# Side-chain changes in a minibinder against a FadR family regulator

The target is a FadR family transcriptional regulator from Pseudomonadota.

Target sequence: MQPRSRTDLVTDAIRQRIQRGVFPLGSKLPSEQAIAIDFQVSRTVVREAVARLKSDGLLETRKGAATRVRAPNEPVGEGLSMPKSIDGLLGFLEVRRAIEMEMAALAAVRRTNRQCREVEAALLAIDHSTRDGKSGVREDLEFHLSIGHATSNAYWTQFVQLFADSMQSAIGVTRANEARRNDFSAAVADEHRQIYAAILEQDPEKARDAVRLHLTGASERIVQADTEFWKHEGGDLARIWAKHAAIKARNQG

Starting sequence of the 64-residue binder: MIKKARREAMKFLLEFFARFINRFGNFPDLDPEESKQSRKDFEESQQAFNKIVKEFLKKEKKKS

In silico complex, binder last:
Amino acid sequence: MQPRSRTDLVTDAIRQRIQRGVFPLGSKLPSEQAIAIDFQVSRTVVREAVARLKSDGLLETRKGAATRVRAPNEPVGEGLSMPKSIDGLLGFLEVRRAIEMEMAALAAVRRTNRQCREVEAALLAIDHSTRDGKSGVREDLEFHLSIGHATSNAYWTQFVQLFADSMQSAIGVTRANEARRNDFSAAVADEHRQIYAAILEQDPEKARDAVRLHLTGASERIVQADTEFWKHEGGDLARIWAKHAAIKARNQG
Amino acid sequence: MIKKARREAMKFLLEFFARFINRFGNFPDLDPEESKQSRKDFEESQQAFNKIVKEFLKKEKKKS
């Protein structure tokens, strides 16, 4: 059997790293020289492999900038179902709890000091946004995404991205509910701090338990939401959510 | 209310796994060294997700 060309091997290796999230969407590709050293091939081979991946639509280079892994115009994972109802929201929170418990436990074991500082920065951004009178929805989402990055497992990083839009929508509802009561707001802030503390301490069981407390708490607070929330803000958010799910559904026959 | 939420949770879990498998389920041939680490990472994530699904099914049986 004839061996594959070195260009074919490098092209396929980079493609797989992109597909597996080792090279995250939107991130800079390592330099051609660094790739050449890593794969023990000439820079000419790397340049050819990169050119093929650009032609395939996986990489892009803007004038005067580094080559990047192409992010589609639409977010990755946009095709996932959105919760359509209170029961859907509670169900999504249950799935989040199961997944994020294991994600946080792994992050606690594997995080680097830099990744831990990124989780801390995301935590502080929630507090900052809230003090500025903003919802904190995007910052809350980024906090949970940063924990995914801290797992040092590209499949976890990419998996979290698959449901980021659904998470953002759910966080929008839960944070709107929690903002109506000072005890809810205080509990949420403390819950986030406990998750970060467990990751800082590199204690996977504490991280798992902190996430369980947080997402169980979010569900319980939704169950406790008063009629006024659902008549006004909560209902509006839920209807917007249902509308987005209907838009994303394929055309009716 | 709790039964409906549980049914919705199972739908989301199944959809998430389906999209994960569709995106990452095929492995092209790779440099042996990179293939080894990437395979380990994939197997780890698969084991975690299988465990999550198994726990959901176990809780469904206990509550029914």

All structures and outcomes described here are computational predictions, and none has been confirmed by experiment.

## The first helix and the adjoining loop

The first candidate, p.Phe16Tyr, adds a hydroxyl to a ring in the binder's first helix. The starting design, which is the incumbent, cannot be placed reliably on the target, so its residues have no assignable partners. On a first look, the change seems neutral for predicted binding. The placement stays uncertain, and Phe16 is retained.

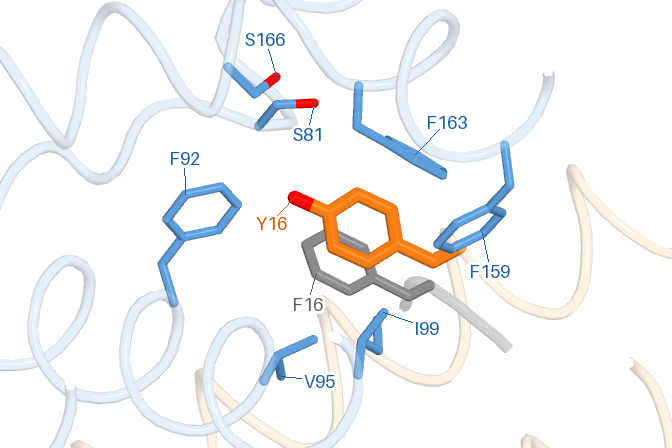
Close-up of p.Phe16Tyr with target Phe92, Val95 and Phe159, showing the old side chain in gray, the new in orange and target residues in blue. Each close-up shows one of several predicted models, with close polar atoms joined by dashes; only those that persist from model to model count as bonds in the text.

The change p.Phe24Thr replaces a ring late in the same helix with a small polar group. With it in place, the binder is predicted to underperform the incumbent. No dependable pose emerges, although threonine's modest helix propensity may contribute.

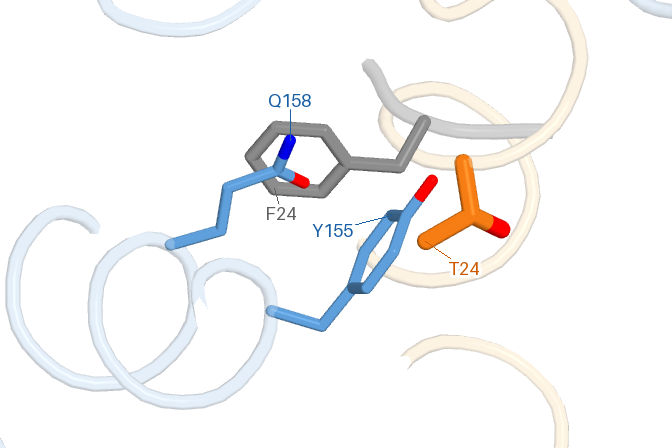
The p.Phe24Thr change with target Tyr155 and Gln158.

Earlier in that helix, p.Ala9Phe exchanges a methyl group for a bulky aromatic one. The prediction is a worse binder. Crowding is conceivable, but the complex is too poorly defined to show it.

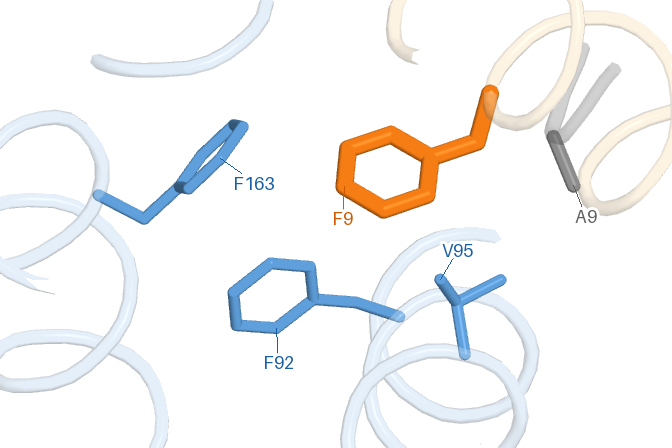
The p.Ala9Phe change with target Phe92, Val95 and Phe163.

In the binder's loop, p.Asp29Ser removes a negative charge. With serine included, the binder is expected to track the incumbent closely. It remains without a settled position, and Asp29 stays.

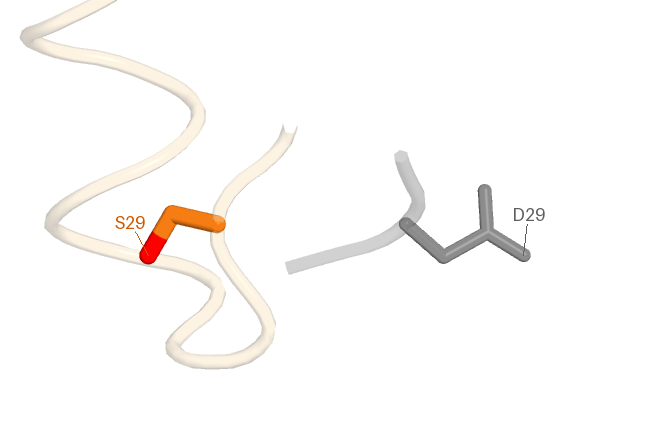
The p.Asp29Ser change, with no target residue near enough to be drawn.

Also in the loop, p.Phe27Ile trades a ring for a branched aliphatic side chain. Against the target, this variant is modelled to perform on par with the incumbent. Ile27 does rest against target Tyr155, a suitable partner for a nonpolar group, but the contact brings no clear advantage and the change is not adopted.

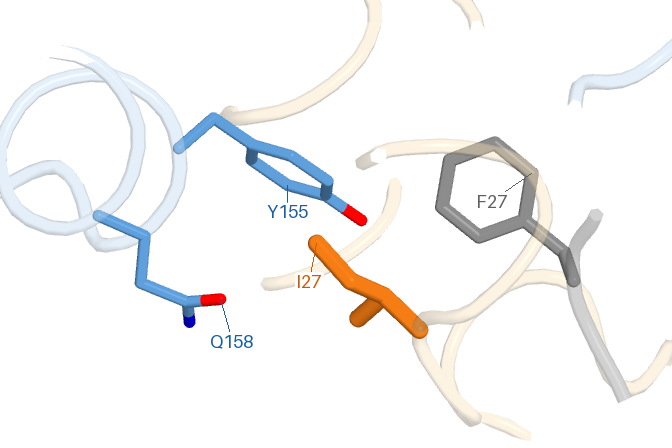
The p.Phe27Ile change with target Tyr155 and Gln158.

The next candidate, p.Glu8Arg, reverses a charge early in the first helix. The reversal seems to hurt predicted binding. Neither version has a trustworthy pose, so contacts cannot explain the loss.

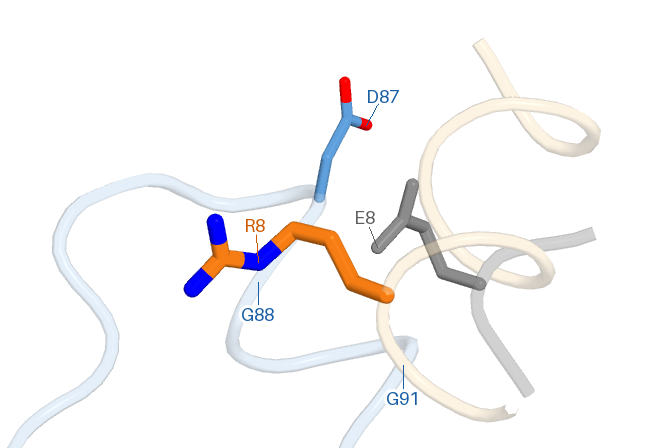
The p.Glu8Arg change with target Asp87, Gly88 and Gly91.

## Aromatic and polar positions across both helices

Two hydrophobic residues of the binder's second helix, neither with known partners, are altered together by p.Phe42Glu and p.Ile52Met. With both in place, the binder is computed to fall short of the incumbent. Its position remains unresolved. Replacing a ring with a charge is the more drastic step, but the two effects cannot be separated.

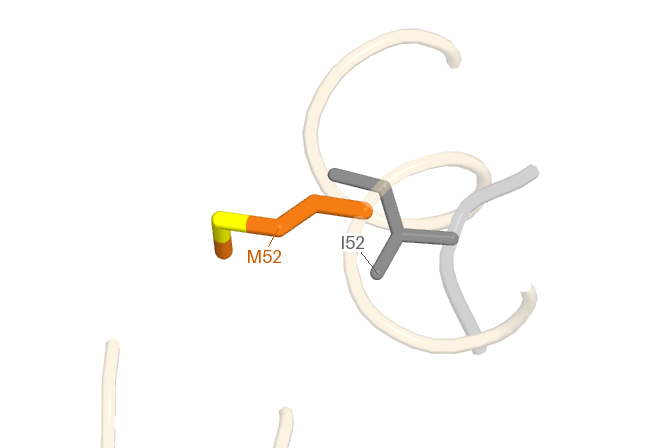
The p.Ile52Met change, with no target residue near enough to be drawn.

The change p.Phe17Tyr adds a hydroxyl to another first-helix ring without known partners. The prediction is a far better binder, and this candidate becomes the incumbent. The complex now has a definable pose, yet Tyr17 itself makes no consistent contact with the target. The benefit may be indirect, with the more polar ring favoring one arrangement of the helices.

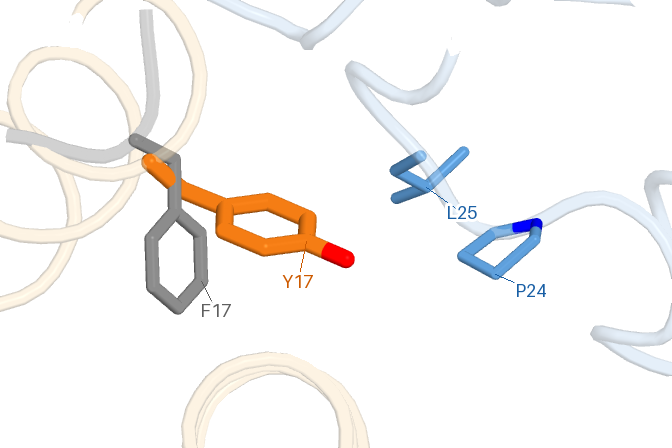
The p.Phe17Tyr change with target Pro24 and Leu25.

On this background, p.Phe12Asn is paired with p.Glu44Tyr. Binder Phe12, in the first helix, lies against target Ser81 and Phe92, while Glu44, in the second, forms a salt bridge with target Arg110 and a hydrogen bond to Asn153. With these changes included, the binder is expected to trail the incumbent by a wide margin. The defined pose is lost. Asparagine offers little nonpolar surface and tyrosine cannot supply a negative charge, so either change could be responsible.

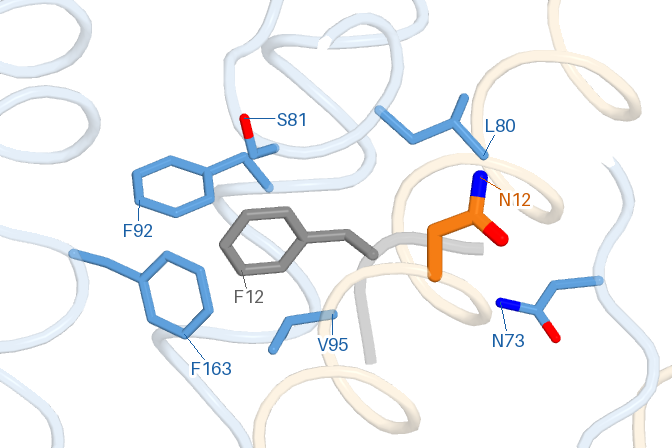
The p.Phe12Asn change overlaid on the earlier pose, with target Ser81, Phe92 and Val95.

The next candidate combines p.Arg39Glu and p.Ser45Leu in the second helix. Binder Arg39 has no persistent partner, and Ser45 only grazes target Asn153, Tyr155 and Trp156. Against the target, the variant is predicted to perform about as well as the incumbent, and it is not adopted. Glu39 finds no partner either, whereas Leu45 nestles against target Tyr155, Trp156 and Phe159. As the pose shifts, binder Phe16 gains target Phe92 but loses Ile99 and Leu162, among other exchanges. The gains and losses plausibly cancel.

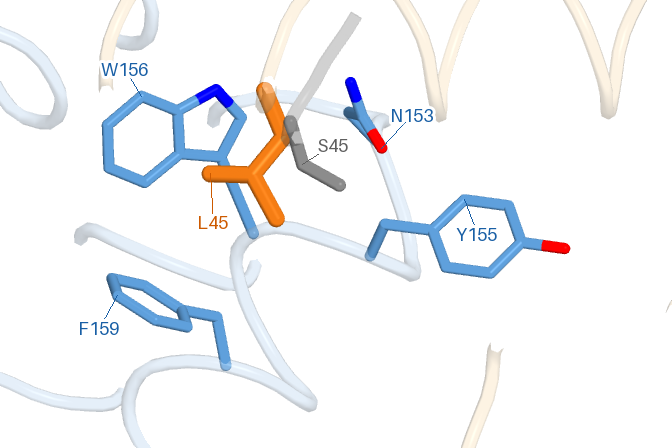
The p.Ser45Leu change with target Asn153, Tyr155, Trp156 and Phe159.

The changes p.Phe20Trp and p.Phe42Met affect one ring in each helix, both of which bear on target Tyr155. Together they seem to hurt predicted binding. Met42 keeps that contact, but Trp20 merely brushes target Tyr155 and Phe159. The shifted pose adds some packing elsewhere while bringing binder Lys51 near the like-charged target Arg208. A poorer fit around Tyr155 and this repulsion may both contribute.

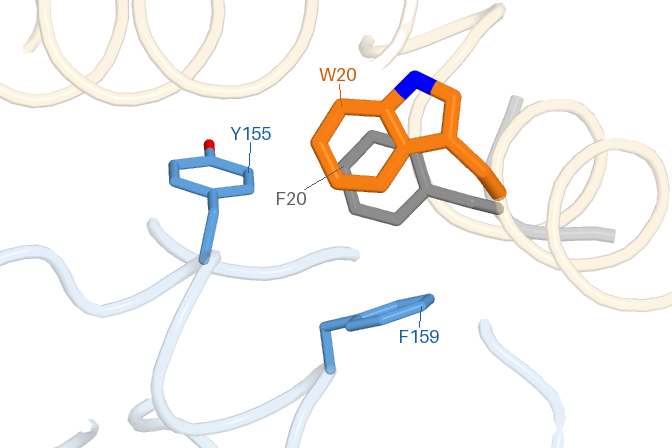
The p.Phe20Trp change with target Tyr155 and Phe159.

## The length of the first helix and its second-helix neighbors

The candidate carrying p.Ala5Leu and p.Arg19Trp alters two first-helix positions. Binder Ala5 sits against target Asp87 and Leu90, and Arg19 has no regular partner. With both changes in place, the binder is predicted to underperform the incumbent severely. It can no longer be placed with confidence. Leucine may crowd a close approach, or tryptophan may be poorly accommodated.

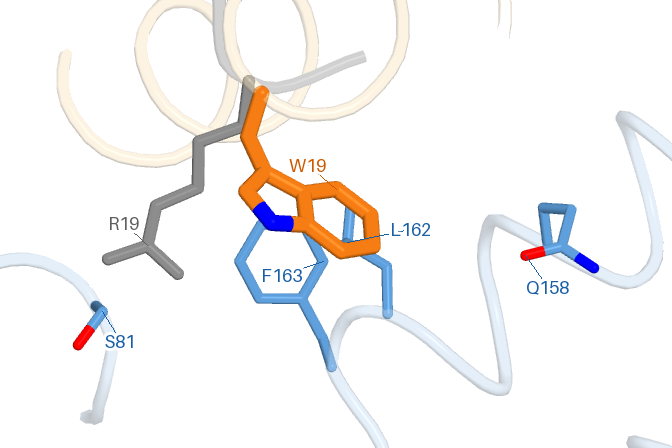
The p.Arg19Trp change overlaid on the earlier pose, with target Ser81, Gln158, Leu162 and Phe163.

The single change p.Ala5Glu revisits the alanine beside target Asp87 and Leu90. The prediction is a worse binder. The pose moves, and Glu5 keeps Leu90 but loses Asp87. Repulsion between the two carboxylates is plausible, and a preference for a small side chain would fit both the glutamate and the leucine results.

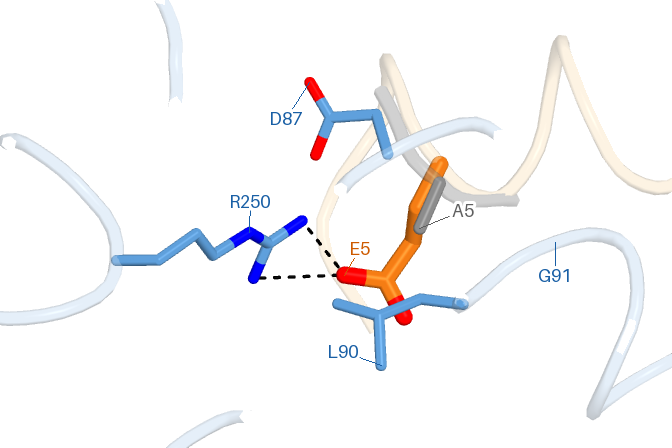
The p.Ala5Glu change with target Asp87, Leu90 and Gly91.

Next, p.Arg23Met in the first helix accompanies p.Arg39Glu in the second. Binder Arg23 leans on target Leu162, and Arg39 remains unpaired. With both changes included, the binder is expected to outbind the incumbent by a wide margin, and it takes over that role. In a shifted pose, Met23 contacts target Tyr155, Gln158, Phe159 and Leu162, while Glu39 forms salt bridges with target Arg62 and Arg68. Binder Phe16 exchanges target Ile99 and Leu162 for Phe92 and Val95.

A flexible, uncharged methionine probably suits this largely nonpolar patch better than arginine, and glutamate complements the two target arginines. Neither change is tested alone, however. Glu39 made no such bridges alongside Leu45, so its value may depend on the pose.

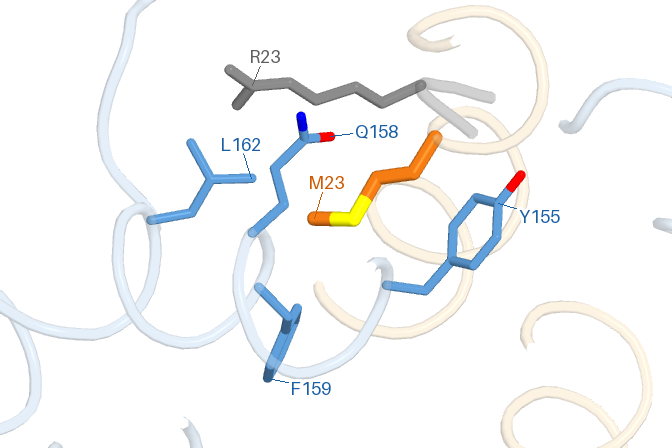
The p.Arg23Met change with target Tyr155, Gln158, Phe159 and Leu162.

The changes p.Phe16Gln and p.Asn50Lys are then introduced together. Binder Phe16 is surrounded by target Leu80, Phe92, Val95, Phe159 and Phe163, whereas Asn50, in the second helix, has no lasting contact. Against the target, the variant is modelled to perform far worse than the incumbent. No reliable pose survives. Placing a polar amide in a hydrophobic cluster is the likelier cause, consistent with the earlier neutrality of ring-preserving tyrosine, although Lys50 cannot be excluded.

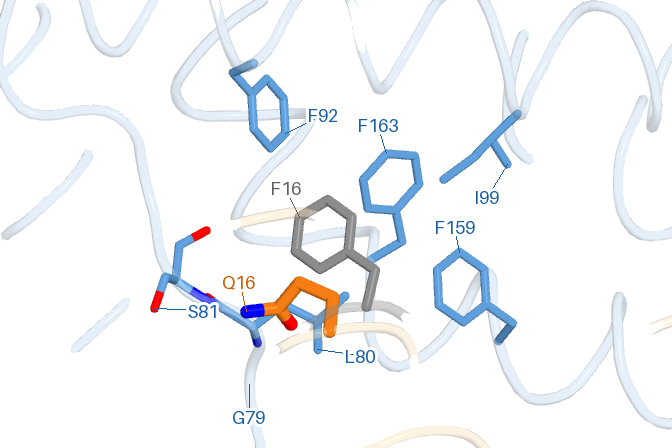
The p.Phe16Gln change overlaid on the earlier pose, with target Leu80, Phe92, Phe159 and Phe163.

## The assembled interface

The best design carries p.Phe17Tyr, p.Arg23Met and p.Arg39Glu. It has a confidently modelled interface and is predicted to bind far better than the starting design.

Final sequence: MIKKARREAMKFLLEFYARFINMFGNFPDLDPEESKQSEKDFEESQQAFNKIVKEFLKKEKKKS

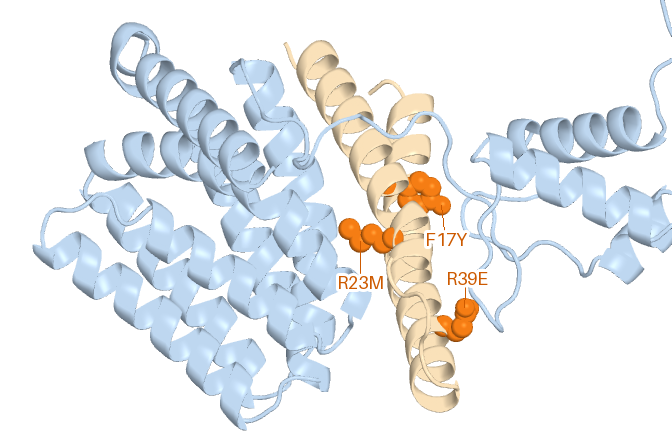
The whole final complex, with the target in pale blue, the binder in pale orange and side chains that differ from the start as orange spheres.

## What the target asks of a binder

The predictions favor a hydrophobic core spread across both helices. Binder Phe12 and Phe16 cover the surface around target Phe92, while Phe20, Met23, Phe27 and Phe42 gather around target Tyr155. Binder Phe49 and Ile52 extend the packing to target Ile99. Positions 12, 16, 20 and 42 appear best left as phenylalanine, and position 23 seems suited to a flexible nonpolar chain. Tyr17, which touches target Leu25 in the final model, is the only change that produces a large predicted gain by itself.

Around this core, the predictions favor complementary charges. Binder Glu39 pairs with target Arg62 and Arg68, Glu43 with Lys28 and Arg68, and Glu44 with Arg110. Binder Arg19, unpaired in earlier designs, now bridges to target Glu74 and hydrogen-bonds to the backbone from Gly77 to Gly79. Alanine is preferred at binder position 5, beside target Asp87, and at position 9, against target Gly91.

The predictions disfavor larger or acidic residues at position 5, phenylalanine at 9, arginine at 8 and threonine at 24, although the last three are judged without a defined pose. They also argue against polar replacements for the core rings and against aromatic residues in place of Arg19 or Glu44, but those cautions rest on paired changes whose individual effects remain unresolved.